A phenylalanine on a helix, with tyrosines close by, marks this site on a DUF424 domain-containing protein from unclassified Candidatus Micrarchaeota. The binder is an antibody Fv. All structures and outcomes here are computed predictions, and none has been measured.

Target sequence: MRLPCFKYPLFLLLVVFAKVHERPRPDGSVARVVAICDAGLLGRVLREGDVVVDLSAYRSFYEGERVTAAEVKALLDEESNVNAVGEKAVAALGKFADASCVRRVQGVPMVQVYRV

Starting design: VH: QVQLVQSGAEVKKPGASVKVSCKASGYTFTNFGISWVRQAPGQGIEWMGWIDTDSGKTNYAQKVQGRVTMTTDRSTSTAYMDLRSLRSDDTAVYYCARDGGFFLYISNPEPGMDVWGQGTTVTVSS VL: DVVMTQSPLSLPVTLGQPASISCRSSQSLLFADLFNNLNWFQQRPGQSPRRLIYKASNRSSGVPDRFSGSGSGTDFTLKISRVEAEDVGFYYCMQDDFRPLTFGGGTKVEIK

Co-folded model of the target and the binder:
Amino acid sequence: MRLPCFKYPLFLLLVVFAKVHERPRPDGSVARVVAICDAGLLGRVLREGDVVVDLSAYRSFYEGERVTAAEVKALLDEESNVNAVGEKAVAALGKFADASCVRRVQGVPMVQVYRV
Amino acid sequence: QVQLVQSGAEVKKPGASVKVSCKASGYTFTNFGISWVRQAPGQGIEWMGWIDTDSGKTNYAQKVQGRVTMTTDRSTSTAYMDLRSLRSDDTAVYYCARDGGFFLYISNPEPGMDVWGQGTTVTVSS
Amino acid sequence: DVVMTQSPLSLPVTLGQPASISCRSSQSLLFADLFNNLNWFQQRPGQSPRRLIYKASNRSSGVPDRFSGSGSGTDFTLKISRVEAEDVGFYYCMQDDFRPLTFGGGTKVEIK
Repeated sequence: MRLPCFKYPLFLLLVVFAKVHERPRPDGSVARVVAICDAGLLGRVLREGDVVVDLSAYRSFYEGERVTAAEVKALLDEESNVNAVGEKAVAALGKFADASCVRRVQGVPMVQVYRV
Repeated sequence: QVQLVQSGAEVKKPGASVKVSCKASGYTFTNFGISWVRQAPGQGIEWMGWIDTDSGKTNYAQKVQGRVTMTTDRSTSTAYMDLRSLRSDDTAVYYCARDGGFFLYISNPEPGMDVWGQGTTVTVSS
Repeated sequence: DVVMTQSPLSLPVTLGQPASISCRSSQSLLFADLFNNLNWFQQRPGQSPRRLIYKASNRSSGVPDRFSGSGSGTDFTLKISRVEAEDVGFYYCMQDDFRPLTFGGGTKVEIK
């Protein structure tokens, strides 16, 4: 099941892109991945050593609806997997982000929370 | 050049434990996870689990849950797989493989199990 | 668990001729409408597995271009355009979309 896109009046601030990816598991339950990215990072390729973060090739993975931090939290549940890139995206995770799981590439923070 | 080198063959009795090592070289150890798989004689390949070498978080196959512990030592770039309460059907070749994980390590241009160790034969017999 | 079914189980081939191996998954492996989490491995006699193909169709570094992968969703194919003697061994598909990671039962390729 996909969550509906949130729409707000123009005067509300939109801080990140978020996209929900849902897939049936073999047991009939639904695996969810919430992809979150700062809007200003889409299209960039970040490099540091043997690590490459290609937000151009993976644009369609992140580019869903523009949402606020409160709306990000509303998309998350305890069973959600999360892939977040950027200061705003990681900050919006709140308690979902364990500080020890935050990695940085060219100063940009990112988090993957795997629960499935 | 990227390489995974495993510890030598082991012969064990039922009820014992085995700890297989997997030493990585040629890349930044904490940037990629490690999967462990095994292959019983004349059989296919069975995945046992995965460890995030940066955080230490693990994910084990249900069949071995409770009997397996996967760990790492960052200072030596080495992963370990400890399998306890061995049974005769644990007889297999055990492999480690470099694995960025299936949650989009978008930094990994060739995801999946791209580099494999040479294998460690574990024989469990009375 | 996602069941991976390979066919054929045994594939006798003639040197220089094409070969084709099928892999079917019990669930779609298409992730995010973007890529398929399906891999192909070769295991030569006495050796550890070697990855040939990742994300259904991408050839790993150092893999000859006679190997190609295709397919999407639940049906996947590994093709060898012209079989060489060094291609003898077992071939496995593997999905890395769902836990546990699961392999197909294998296909034995041998020269007849």

H: and L: mark the antibody's heavy and light chains, and unprefixed residues are the target's. Numbering runs sequentially along each chain.

Initially, CDR-L1 rests against that phenylalanine, F61, and nearby Y58. CDR-H3 reaches Q112 and Y114, while L:D97 forms a salt bridge with R23, as H:D52 and H:D54 do with R103. Each variant is made from, and compared with, the best design so far, called the reference.

Problem: Does L:F31->D with L:R99->F hurt predicted binding?

Solution: Yes, severely, and the reference stays. L:F31 lies against F61, and L:R99 only grazes Y114 and V116. The variant cannot be placed reliably on the target. Trading an aromatic contact for a charge is a plausible cause, but neither substitution is tested alone.

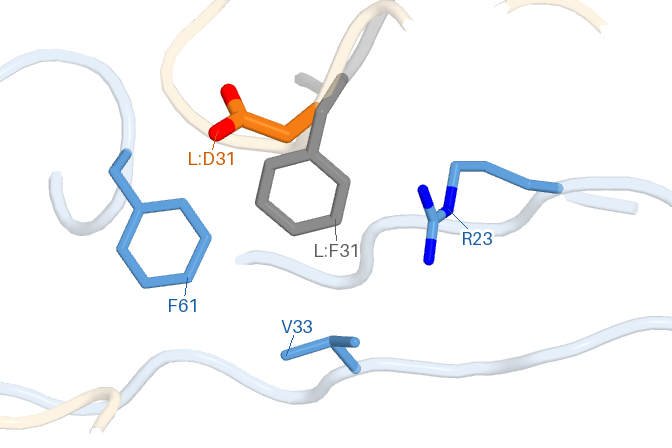
L:F31->D on the earlier design's pose, with the old side chain gray, the new one orange and target R23, V33 and F61 blue. The close-ups each come from a single predicted structure, whose polar contacts are dashed; some don't hold up in repeat predictions, and the text doesn't count them.

Problem: What's the verdict on H:L104->K in CDR-H3?

Solution: Favourable: predicted binding improves, and this becomes the reference. Leucine's backbone hydrogen bond to Q112 goes, and lysine only brushes Y58 and Q112. However, H:F102 gains a backbone hydrogen bond to Q112 and settles against R103 and V111. This rearrangement may outweigh losses that include the H:D52 salt bridge.

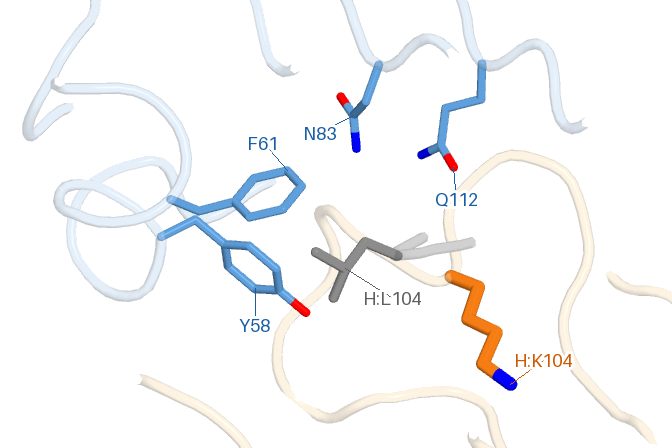
H:L104->K beside target Y58, F61, N83 and Q112.

Problem: Would H:K104->R with L:F31->H count as affinity-maturing?

Solution: No, predicted affinity erodes sharply, and both are dropped. H:K104 makes little contact, whereas L:F31 nestles among R23, V33 and F61. The smaller, more polar histidine is the likelier culprit, though the variant has no dependable pose to confirm this.

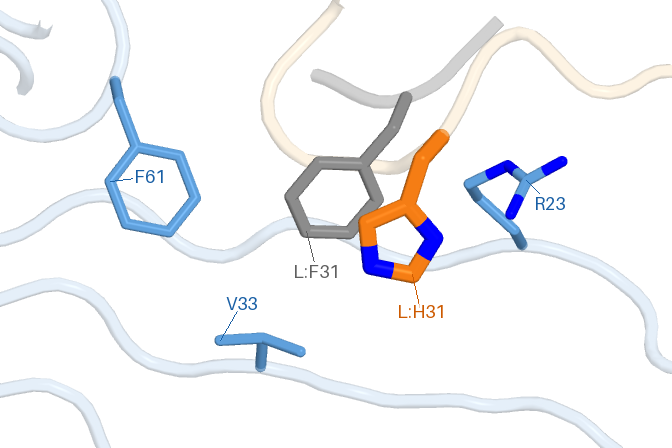
L:F31->H on the earlier design's pose, with target R23, V33 and F61.

Problem: Consider L:D97->R in CDR-L3. Does it raise, lower or preserve binding?

Solution: It greatly lowers predicted binding, so the reference stays. Aspartate pairs with the positive R23, and with arginine no convincing complex emerges. Repulsion probably replaces the salt bridge.

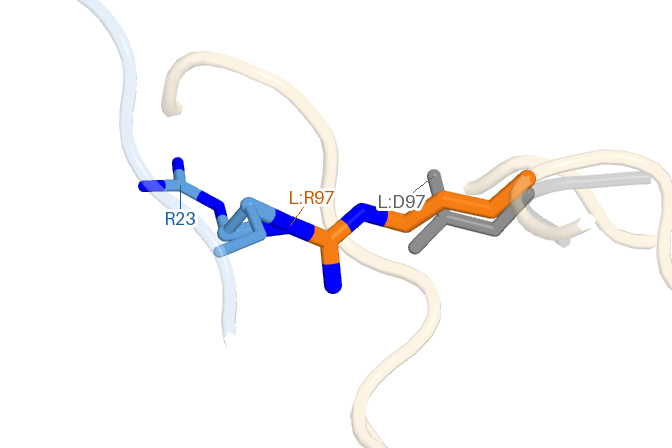
L:D97->R with target R23.

Problem: With H:F102->W and H:N108->Y, does the binder become less sticky?

Solution: No, it is predicted to be about equally sticky, and neither is kept. Tryptophan retains R103 and M110, exchanging V111 and the Q112 hydrogen bond for V51 and V105. Tyrosine keeps the backbone bond to V52 and adds packing there, but loses a hydrogen bond to D54. These CDR-H3 trades may cancel out.

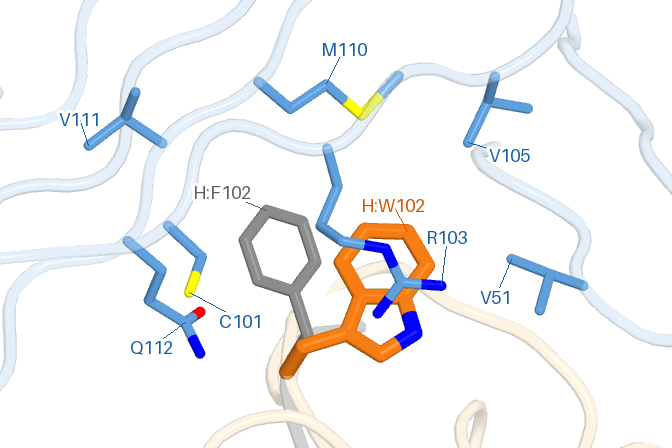
H:F102->W among target V51, R103, V105, M110, V111 and Q112.

Problem: Does H:K104->F with H:Y105->F hurt predicted binding?

Solution: No, it helps, and both enter the reference. H:F104 touches Q112 only lightly, as lysine does. H:Y105 lies against Y114, but H:F105 meets Y58 and F61, and L:L34 also gains contact with F61. Losing the hydroxyl may suit this aromatic patch, although the credit cannot be divided between the substitutions.

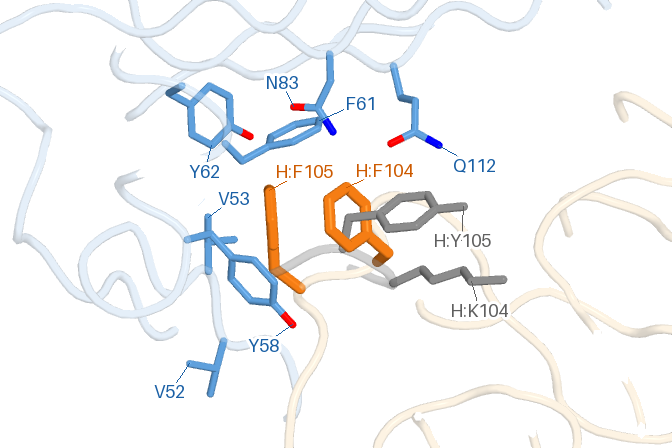
H:K104->F and H:Y105->F, with the old binder on the new pose, near target Y58, F61, Y62 and Q112.

Problem: What's the verdict on H:F103->V?

Solution: Unfavourable, with far weaker predicted binding, so it is discarded. The CDR-H3 phenylalanine presses against N83, M110, V111 and Q112, while valine holds no lasting contact. H:F105 also loses Y58 and F61, suggesting that the ring of H:F103 helps seat the whole loop.

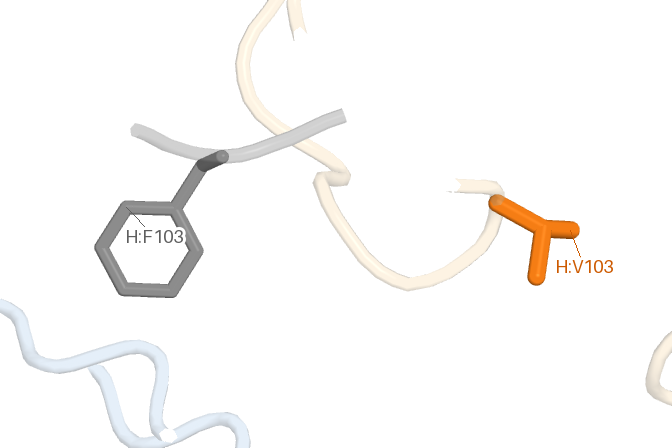
H:F103->V, with the old binder on the new pose and no target residue near enough to draw.

Problem: Would H:K57->Q with L:F31->I be considered affinity-maturing?

Solution: No, modelled affinity falls steeply, and the reference stands. In CDR-H2, lysine's hydrogen bond to the Y114 backbone gives way to faint contact with D98 and C101. Isoleucine keeps R23 but loses F61. Either loss could contribute.

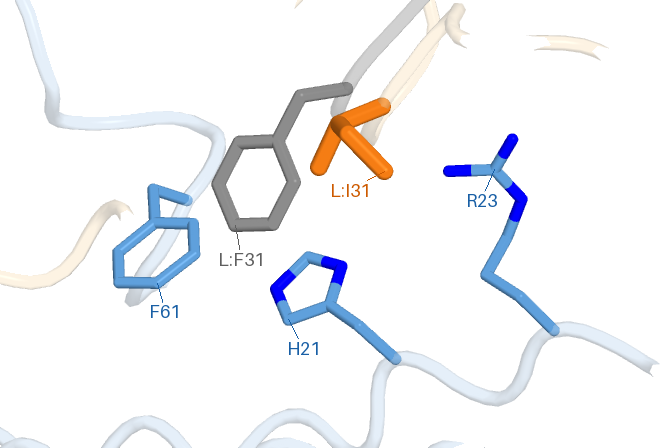
L:F31->I with target H21, R23 and F61.

Problem: Consider L:L34->V in CDR-L1. Is binding raised, lowered or preserved?

Solution: Predicted binding is greatly lowered, so leucine stays. Leucine reaches F61, whereas valine merely skims S60, and light-chain hydrogen bonds to R23 and P24 disappear. Valine seems too short to reach the ring.

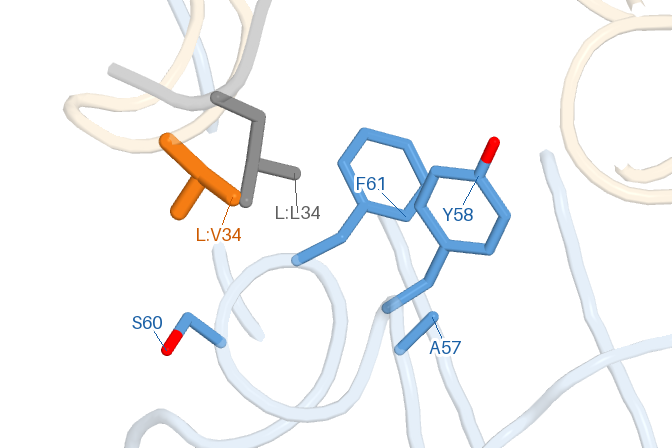
L:L34->V near target Y58, S60 and F61.

Problem: Is the binder less sticky with H:G101->D and L:F31->Y?

Solution: Yes, it is predicted to be less sticky, and both are dropped. Glycine and aspartate alike make only marginal contact near Q112, and tyrosine retains phenylalanine's contacts with R23 and F61. L:D97 loses its backbone hydrogen bond to R23, but the contacts do not reveal which substitution is responsible.

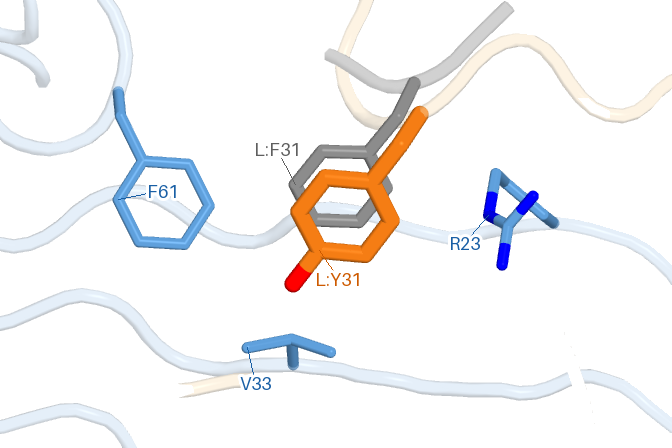
L:F31->Y with target R23, V33 and F61.

Problem: Does H:F105->V hurt predicted binding?

Solution: Yes, badly, and the reference is unchanged. Valine contacts V53 and Y62 instead of Y58 and F61, and L:A32 loses H21 and F61. A short, branched side chain apparently cannot fill the space beside those aromatic rings.

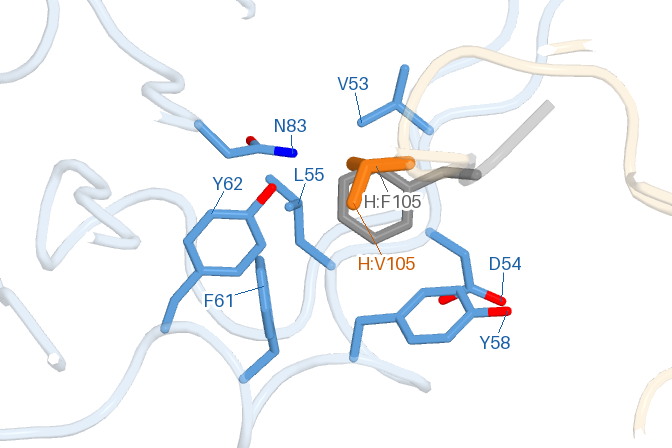
H:F105->V among target V53, Y58, F61 and Y62.

Problem: What's the verdict on H:D54->Y in CDR-H2?

Solution: Favourable: computed binding improves, making this the reference. Tyrosine gives up aspartate's salt bridge to R103 but still lies against that residue. Meanwhile, H:K57 gains contact with C101 and a salt bridge to D98. Aromatic rings sit well against arginine, and this packing plus the new charge pair may more than repay the loss.

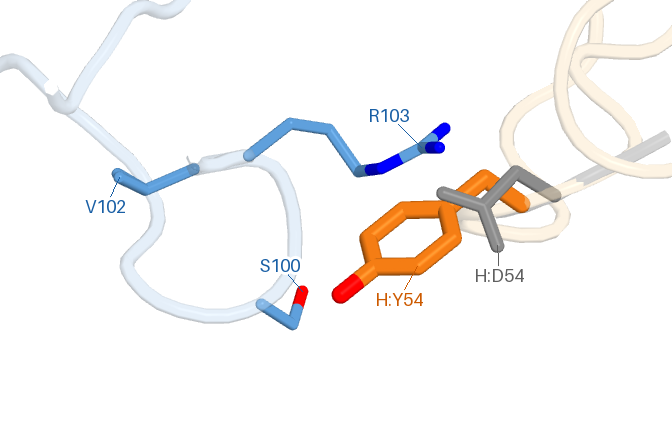
H:D54->Y beside target S100, V102 and R103.

Problem: Would H:F105->L be an affinity-maturing change?

Solution: No, predicted affinity stays about flat, and phenylalanine is retained. Leucine loses Y58 but, unlike valine, still reaches F61. Hydrophobic reach to F61 therefore seems to matter more here than aromaticity.

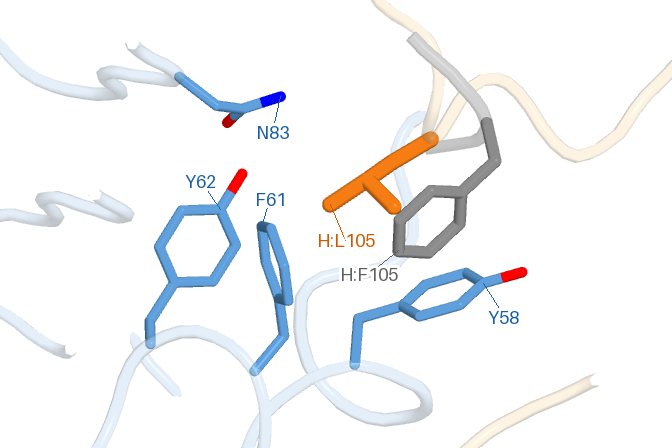
H:F105->L with target Y58, F61, Y62 and N83.

Problem: Consider H:F103->S. Does it raise, lower or preserve binding?

Solution: It lowers predicted binding and is not kept. The ring now covers N83, A84, V85, M110 and V111, whereas serine offers just a backbone hydrogen bond to Q112. As with valine, a small side chain probably leaves this largely nonpolar surface unfilled.

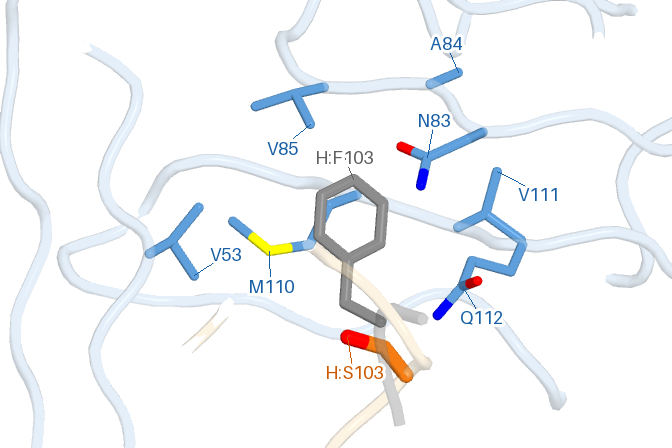
H:F103->S among target N83, A84, V85, M110, V111 and Q112.

Problem: With L:F31->L, does the binder become less sticky toward the target?

Solution: Yes, far less sticky by prediction, so the reference stays. Leucine keeps R23 and F61 but loses V33. In CDR-L3, L:D97 loses its backbone bond to R23, and L:F98 leaves R25 and P26. This lone substitution suggests that hydrophobicity is not enough, and that the ring's shape supports the neighbouring loop.

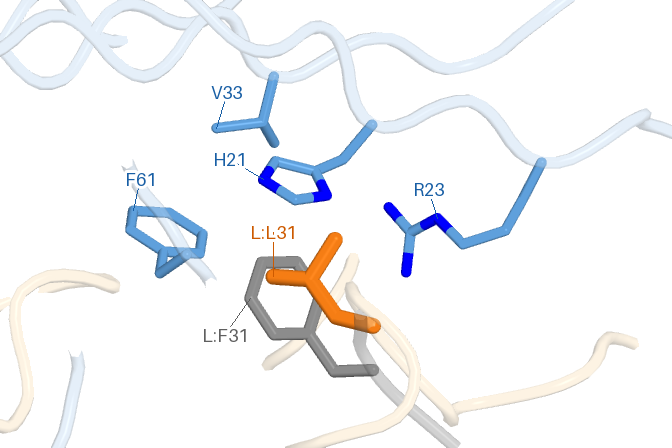
L:F31->L with target H21, R23, V33 and F61.

The best design overall carries H:D54->Y, H:L104->F (by way of lysine) and H:Y105->F, and is predicted to bind far better than the start.

Final design: VH: QVQLVQSGAEVKKPGASVKVSCKASGYTFTNFGISWVRQAPGQGIEWMGWIDTYSGKTNYAQKVQGRVTMTTDRSTSTAYMDLRSLRSDDTAVYYCARDGGFFFFISNPEPGMDVWGQGTTVTVSS VL: DVVMTQSPLSLPVTLGQPASISCRSSQSLLFADLFNNLNWFQQRPGQSPRRLIYKASNRSSGVPDRFSGSGSGTDFTLKISRVEAEDVGFYYCMQDDFRPLTFGGGTKVEIK

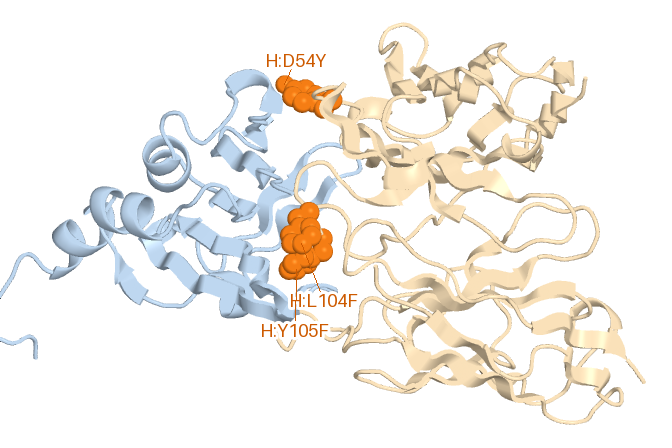
The final complex, with the target pale blue, the binder pale orange and side chains that differ from the start as orange spheres.

Against this target, the predictions favour large hydrophobic side chains on two surfaces. On the strands around V85, M110 and V111, they favour phenylalanine at H:103, beside an aromatic residue at H:102. Around F61, they favour phenylalanine at L:31, leucine at L:34 and phenylalanine or leucine at H:105. H:F104 rests on Q112 in the final model, though its own contribution is untested.

The target's arginines appear to suit different partners: aspartate at L:97 for R23, and tyrosine at H:54 for R103, with H:K57 pairing with D98 nearby.

The predictions argue against small side chains at H:103, valine at H:105 or L:34, and a positive charge facing R23. They also discourage replacing L:F31, since every variant that does so fares worse, although only leucine is tested alone.